The binder, an antibody Fv, covers a mixed surface on an archaeal RNA-binding protein. A helix bearing Q56, A57, S60, L61, D63 and A64 runs through the site, with I21, T22, D23, V26 and L48 alongside and G66 and R68 beyond its end. All structures and binding changes described here are a model's predictions, not observations.

Target: MLRQAKDKSTPVTIRIGKEGITDSVVSELSDQLSKRDIVKAKANRGLLNGSTERTQAFESLADATGSRLVHTRGNTAVFWSGRS

Starting binder: VH: DVQLQESGPSLVKPSQTLSLTCSVTGDSKSKPDESWIRKFPGNRLEYMGFVYYDGRIYYNPSLKSRISITRDTSKNQYYLDLNSVTTEDTATYYCANYLVMYWGQGTLVTVSA VL: DIVLTQSPATLSVTPGNSVSLSCRASQSLLGFLHWYQQKSHESPRLLIKYAKSINSGIPSRFSGSGSGTDFTLSINSVETEDFGMYFCQQLYGKLRTFGGGTKLEIK

Backbone model:
């Protein structure tokens, strides 16, 4: 599980654009997590300034989707559904 | 549809413990999470704390020495204890889900000698 | 703590006119902001999710806008049933804080 979360070949399937965190981003992430154990998301460059802001934003997104933030690197975050 | 309902005493004496129950009905698929919020006279809302579905708990720092939030997932019930109350704890107390999308009806608790 | 400042504190309006209510945050919320309505003797009702999304069952005359630190709730053509208190709330931090509220009243 954690090794898959760090795997660079795992594709980004959620992008967080200039509008930031929207209901559609939360809904899409929730939907993907209902189908897969691990989902990787990436925020647009410049949206989140600094590692503290990035971690807080991704933690808030995990909370909103009932999931866990298990890995971050730059503007990329990996969420775990909590299953298996 | 999800319904939340607070229950407990409406009058509590100073220095006692305020104890409330939140009963959740109509939802068999949501994760077992819950929040407590209170509204003071004068329309000020204060977030008191939450229990997350995986059991993690958070308390508002202004209350952390006095507050306890617990749950019984088999009964779909959540419990608030607030110790050592004063008249400043007089408020309407609400339960809500974690994301504060559904609110209970609220219960007025008066702290008076 | 994240401070939310709502303005104005009271807004008087004639039914049929449109209004905007302001909520300003002490730091960026990235859209983690909800709007609630509370009428006398009722529990709060969720109007707007994540700054912009109208909650199910809410009339389309309500809309939300803004991001970052400045957020607006708009009511197009206010109806008599809309009078009451309006609160913003942030869900960015674990300590979910509320604004002080705006009272919408008949002019």

Binder residues carry H: or L: for the heavy or light chain, numbered sequentially along each, and target residues have no prefix. Each mutant is built on and compared with the reference, the best design so far.

## Mutant 1

The edits are Y to E at position H:52, F to Y at L:32 and Y to D at L:50. H:Y52 grazes the target around D63, L:F32 rests on I21, S60 and L61, and L:Y50 covers T22, D23 and V26. Predicted binding is much weaker, with no reliable pose. Carboxylates near D63 and D23 may be repelled, but no edit can be singled out.

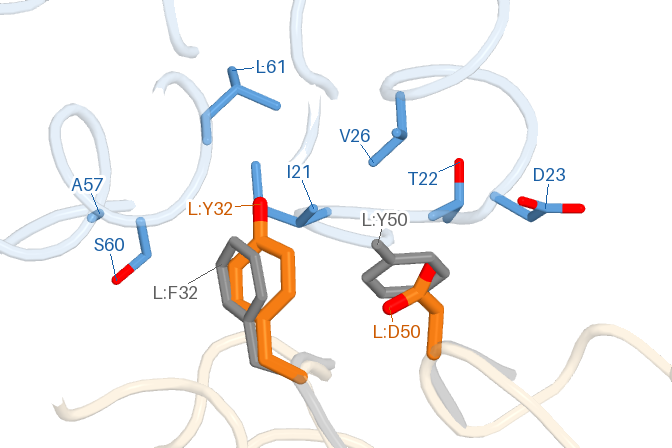
Edits L:F32Y and L:Y50D, overlaid on the reference pose near I21, D23 and S60, with old side chains gray, new ones orange and target residues blue. These views use one predicted model apiece and draw its polar contacts as dashes; the discussion ignores those that don't recur across predictions.

## Mutant 2

L to Y at position H:99 replaces a side chain lying against A64. The modelled interface improves, and this mutant becomes the reference. The tyrosine reaches G66 and H:Y52 gains a hydrogen bond to D63, although L:L30 loses its backbone bond to I21. The larger ring probably covers the helix end better.

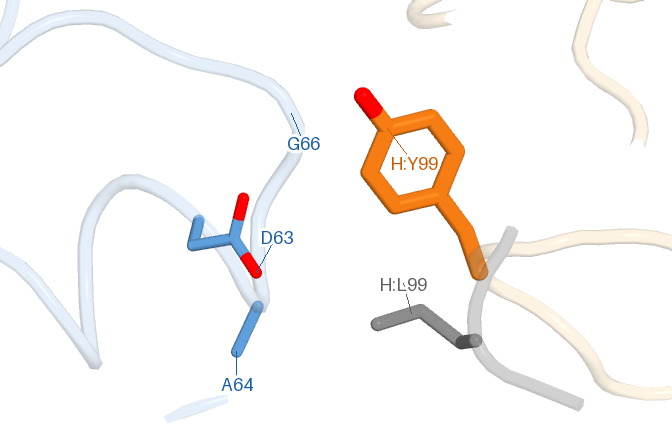
H:L99Y beside D63, A64 and G66, with the old binder overlaid on the new pose.

## Mutant 3

G to L at position L:31 accompanies Y to H at L:50 and S to D at L:53. The glycine skims I21, the tyrosine covers T22, D23 and V26, and the serine hydrogen-bonds to D23. The combination is computed to be very unfavorable. No pose is convincing, perhaps through crowding near I21 or repulsion from D23.

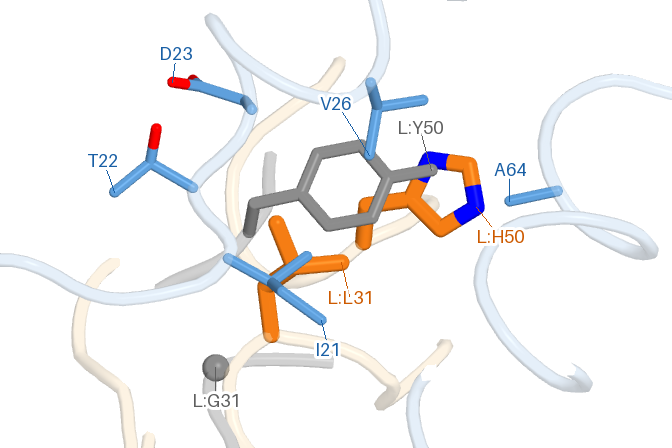
L:Y50H and L:G31L near I21, D23 and V26.

## Mutant 4

Y to S at position H:53 changes a hydrogen-bond partner of the G66 backbone, K to H at L:49 a salt-bridge partner of D23, and Y to S at L:50 the ring over T22, D23 and V26. Predicted affinity is far lower, and the binder's placement is uncertain. Stripping both charge pairing and packing from around D23 is a plausible cause.

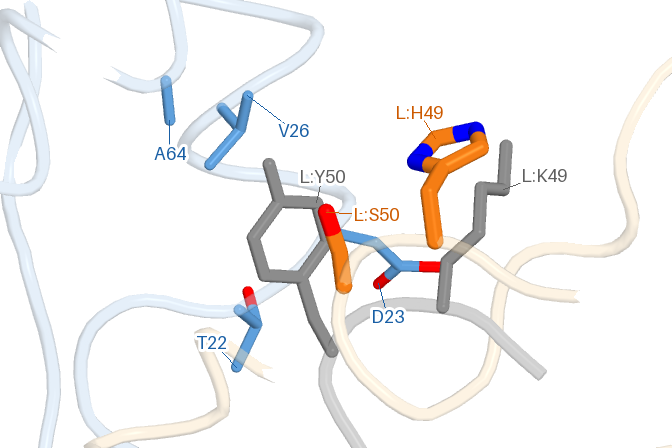
L:Y50S and L:K49H near T22, D23 and V26.

## Mutant 5

The edits are D to Q at position H:33, Y to N at H:53 and Y to N at L:92. H:D33 has no lasting contact, H:Y53 bonds to G66, and L:Y92 lies on Q56, its backbone bonding to Q56 and S60. Predicted binding is stronger, and all three edits carry forward.

H:Q33 hydrogen-bonds to the D63 backbone, H:N53 lets go of the target, and L:N92 stays with Q56. The backbone of L:L91 now bonds to S60, and L:L30 regains I21. Removing negative charge near D63 may help, but the credit belongs to the set.

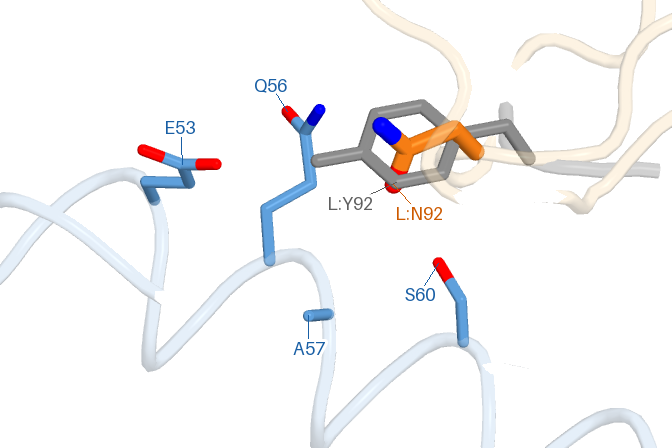
L:Y92N beside Q56, A57 and S60.

## Mutant 6

R to E at position H:56 reverses a positive charge close to the target's R68. The modelled interface deteriorates sharply. The glutamate finds no steady partner, and the hydrogen bond to D63 passes from H:Y52 to H:Y98. These contacts do not explain so large a loss.

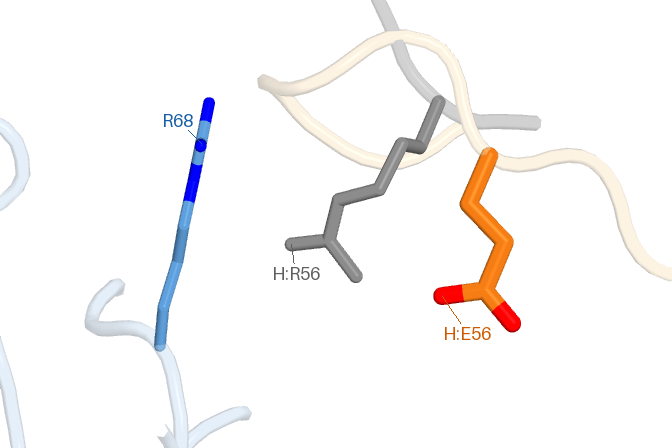
H:R56E near R68.

## Mutant 7

F to A at position L:32 joins Y to F at L:50 and L to P at L:91. L:F32 contacts I21, A57, S60 and L61, L:Y50 spans I21 to D23 and V26, and the L:L91 backbone bonds to S60. Predicted affinity is much lower.

L:F50 keeps the tyrosine's contacts, but the alanine and proline scarcely reach the helix, and the backbone bonds from L:91 through L:93 disappear. Lost packing and proline's constrained backbone could both contribute.

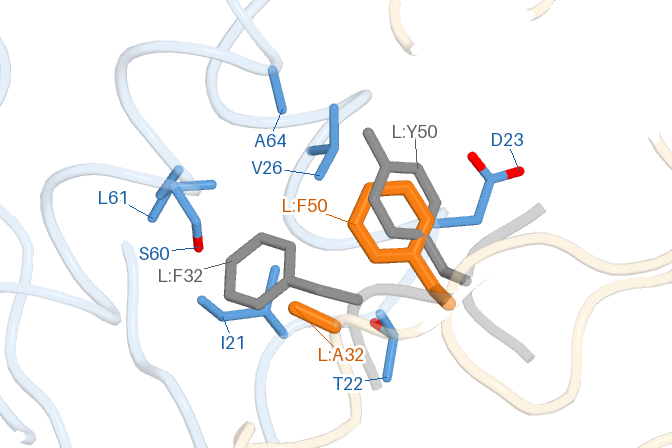
L:Y50F and L:F32A near I21, D23, S60 and L61.

## Mutant 8

L to D at position L:30 alters a residue that leans on L48 and bonds backbone to backbone with I21. The edit is computed to be unfavorable. Aspartate touches L48 and A57 but loses the I21 bond, and its charge probably suits these nonpolar neighbors poorly.

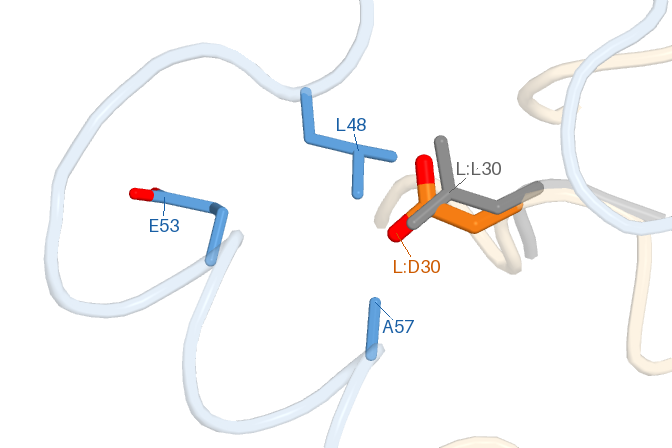
L:L30D among L48, E53 and A57.

## Mutant 9

Y to A at position L:50, L to I at L:91 and R to W at L:96 affect, respectively, the ring over I21 to D23 and V26, a backbone partner of S60 and a salt bridge to D63. Predicted binding is far weaker. With no dependable pose, the missing ring is only one suspect.

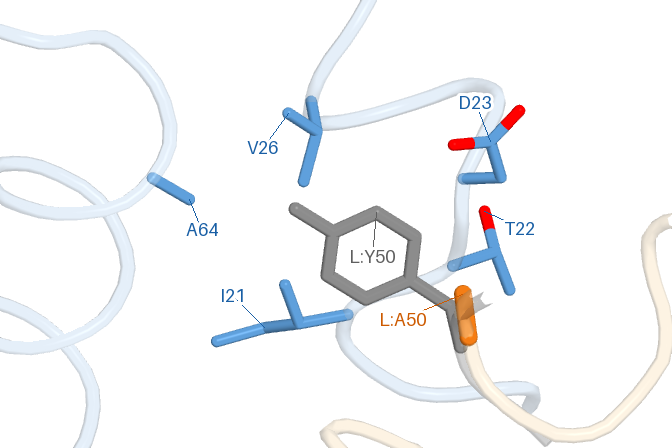
L:Y50A near I21, T22, D23 and V26.

## Mutant 10

R to H at position L:96 alone replaces that salt-bridge partner of D63. Predicted affinity is essentially unchanged, and the reference stays. Histidine makes no lasting contact, so the bridge seems dispensable, perhaps because L:K94 also pairs with D63.

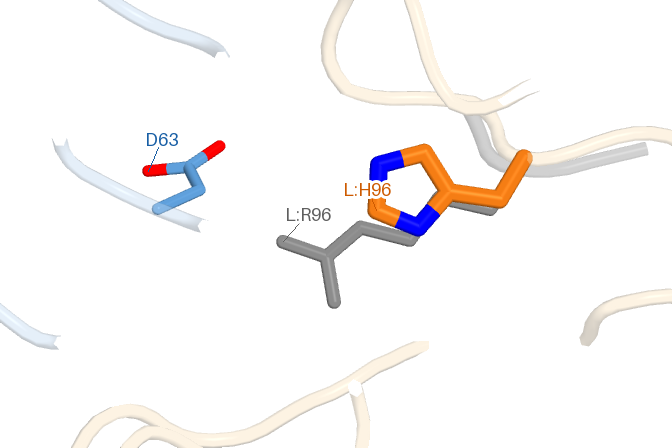
L:R96H near D63.

## Mutant 11

K to R at position H:31 changes a side chain resting on G66. The modelled interface holds about level, and the edit is not kept. Arginine merely brushes S81 and R83, suggesting that this peripheral position contributes little.

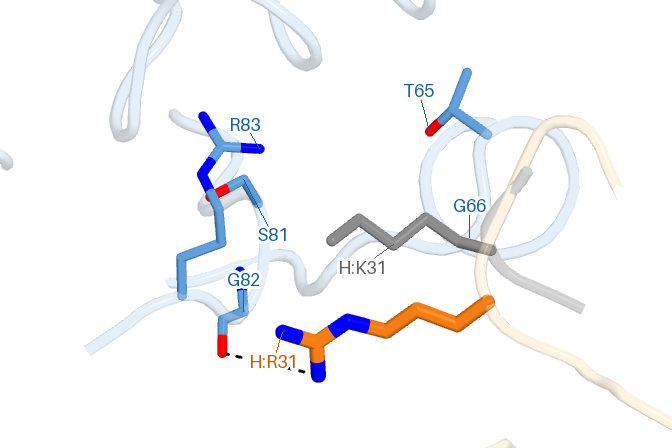
H:K31R near G66, S81 and R83.

## Mutant 12

S to N at position L:53 enlarges a residue that touches and hydrogen-bonds to D23. The change is computed to be strongly unfavorable. Asparagine still touches D23 but bonds to its backbone instead, so the size and bonding geometry of serine appear to matter.

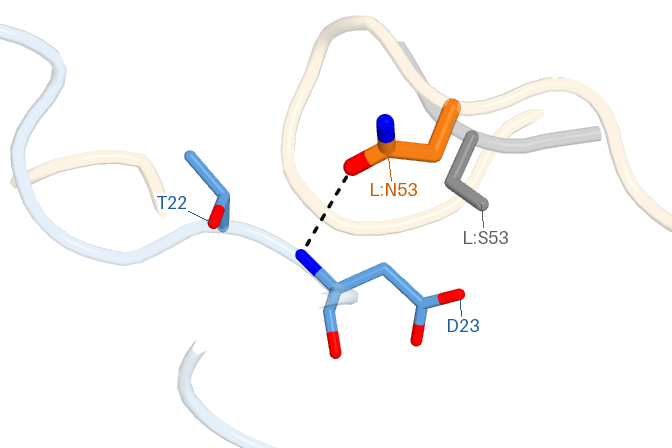
L:S53N beside T22 and D23.

## Mutant 13

F to N at position L:32 replaces the ring seated on I21, A57, S60 and L61. Predicted binding becomes much weaker. Asparagine only grazes S60, and L:L91, L:N92 and L:G93 lose their backbone bonds to the helix. The ring likely both buries nonpolar surface and positions that neighboring loop.

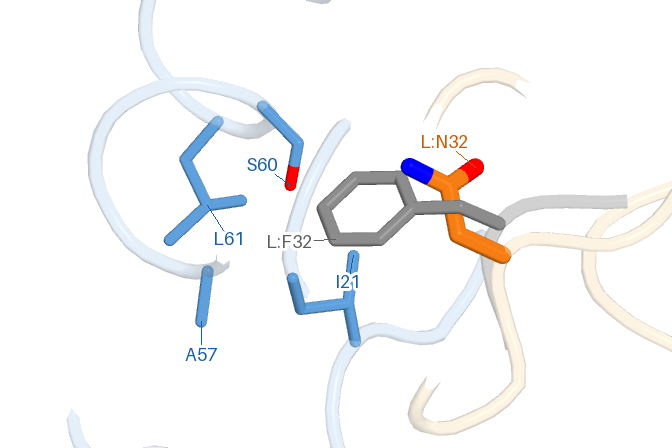
L:F32N near I21, A57, S60 and L61.

## Mutant 14

L to Y at position L:30 and S to Y at L:53 put rings in place of residues that contact I21 and L48, and D23, respectively. The modelled interface deteriorates severely. No credible pose emerges, and excess bulk at either site could be responsible.

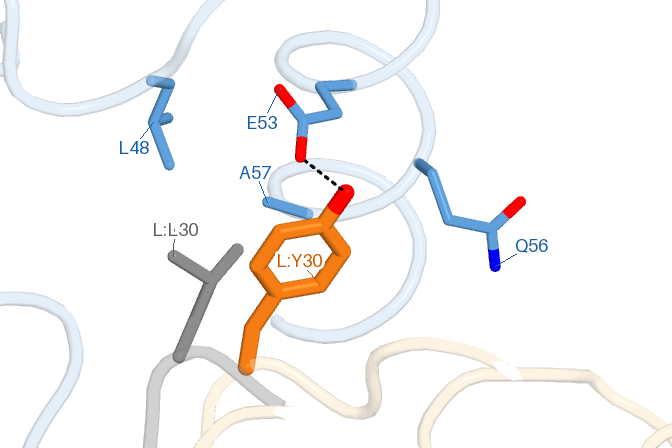
L:L30Y near L48, E53 and A57.

## Mutant 15

Y to K at position L:50 swaps the ring over I21, T22, D23 and V26 for a flexible cation. Predicted affinity falls steeply, and the pose is unresolved. A possible charge pair with D23 apparently cannot replace broad aromatic packing.

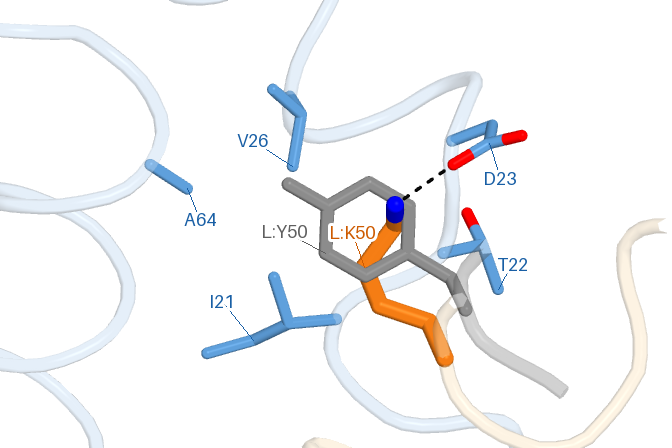
L:Y50K near I21, T22, D23 and V26.

## Mutant 16

S to V at position L:53 makes the hydrogen-bond partner of D23 branched and nonpolar. This is computed to be highly unfavorable. Valine touches D23 without bonding, and the backbone bonds of L:L30 to I21 and L:L91 to S60 are lost. Like asparagine, it may be too large here.

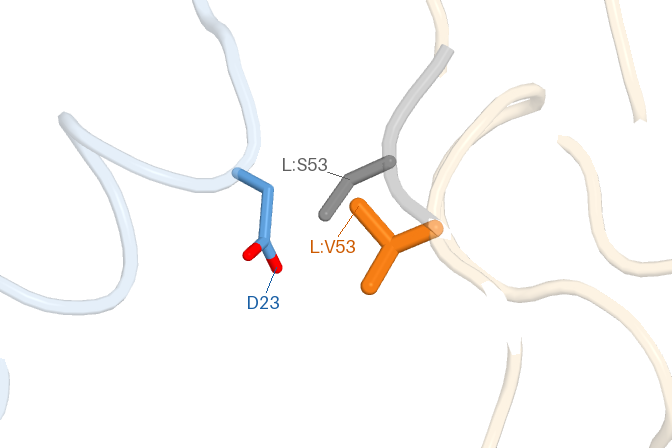
L:S53V beside D23.

## Mutant 17

Y to F at position H:52 comes with K to R at L:94. The tyrosine touches and hydrogen-bonds to D63, while the lysine forms salt bridges with E59 and D63. Predicted affinity is higher, making this the new reference.

Phenylalanine keeps the packing without the bond, and arginine pairs with D63 alone. Its guanidinium may suit that carboxylate better, but the contacts do not clearly explain the gain, and neither edit is isolated.

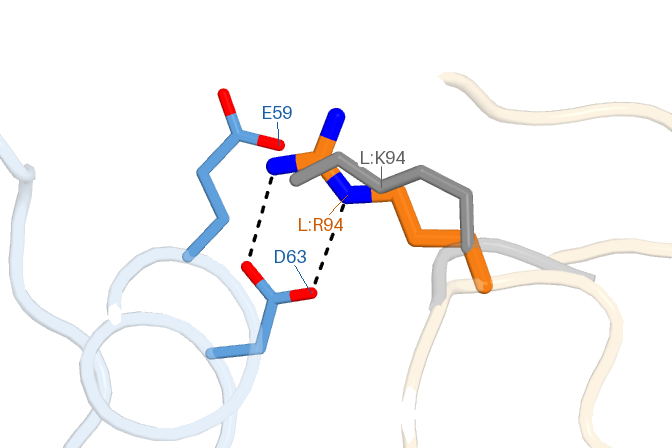
L:K94R near E59 and D63.

## Mutant 18

Y to W at position H:99 enlarges the ring on D63 and A64, and L to R at L:30 charges the residue meeting I21 and L48. Predicted binding is far weaker, with no trustworthy pose. Either crowding at the helix end or charge beside L48 could account for it.

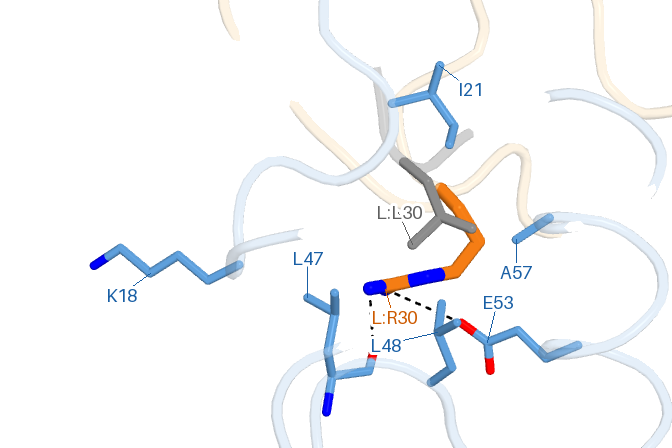
L:L30R near I21, L48 and E53.

## The resulting design

The best design is mutant 17, which also carries the edits of mutants 2 and 5. Its modelled interface is confidently placed, and its predicted binding is far stronger than at the start.

Final binder: VH: DVQLQESGPSLVKPSQTLSLTCSVTGDSKSKPQESWIRKFPGNRLEYMGFVFNDGRIYYNPSLKSRISITRDTSKNQYYLDLNSVTTEDTATYYCANYYVMYWGQGTLVTVSA VL: DIVLTQSPATLSVTPGNSVSLSCRASQSLLGFLHWYQQKSHESPRLLIKYAKSINSGIPSRFSGSGSGTDFTLSINSVETEDFGMYFCQQLNGRLRTFGGGTKLEIK

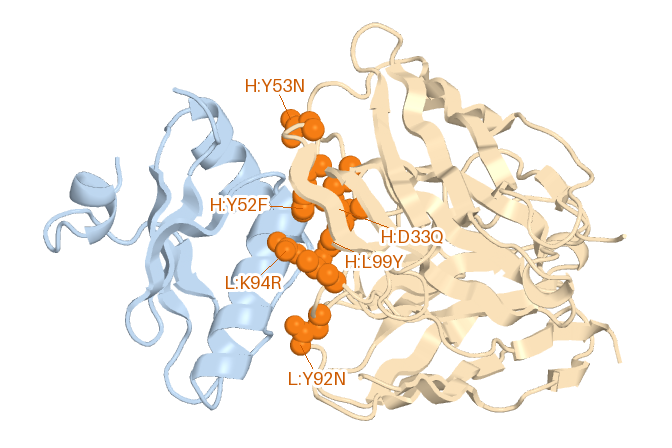
The final complex, with the target pale blue, the binder pale orange and changed side chains as orange spheres.

The predictions favor aromatic rings at L:32, over I21, S60 and L61, and at L:50, over I21, T22, D23 and V26. Around them, they favor a small serine at L:53 against D23, leucine at L:30 against L48, and a backbone at L:91 to L:93 able to bond to Q56 and S60. Every better design also retains the salt-bridging L:K49 and H:D54, for D23 and R68, though neither is tested alone.

Near D63 and A64, tyrosine is preferred to leucine at H:99. H:Q33, H:F52 and L:R94 also engage D63, but are supported only as parts of combinations, as are H:N53 and L:N92. H:31 and L:96 tolerate the replacements tried. The predictions argue against giving up either light-chain ring, enlarging L:53, or placing an acid at L:30 or H:56.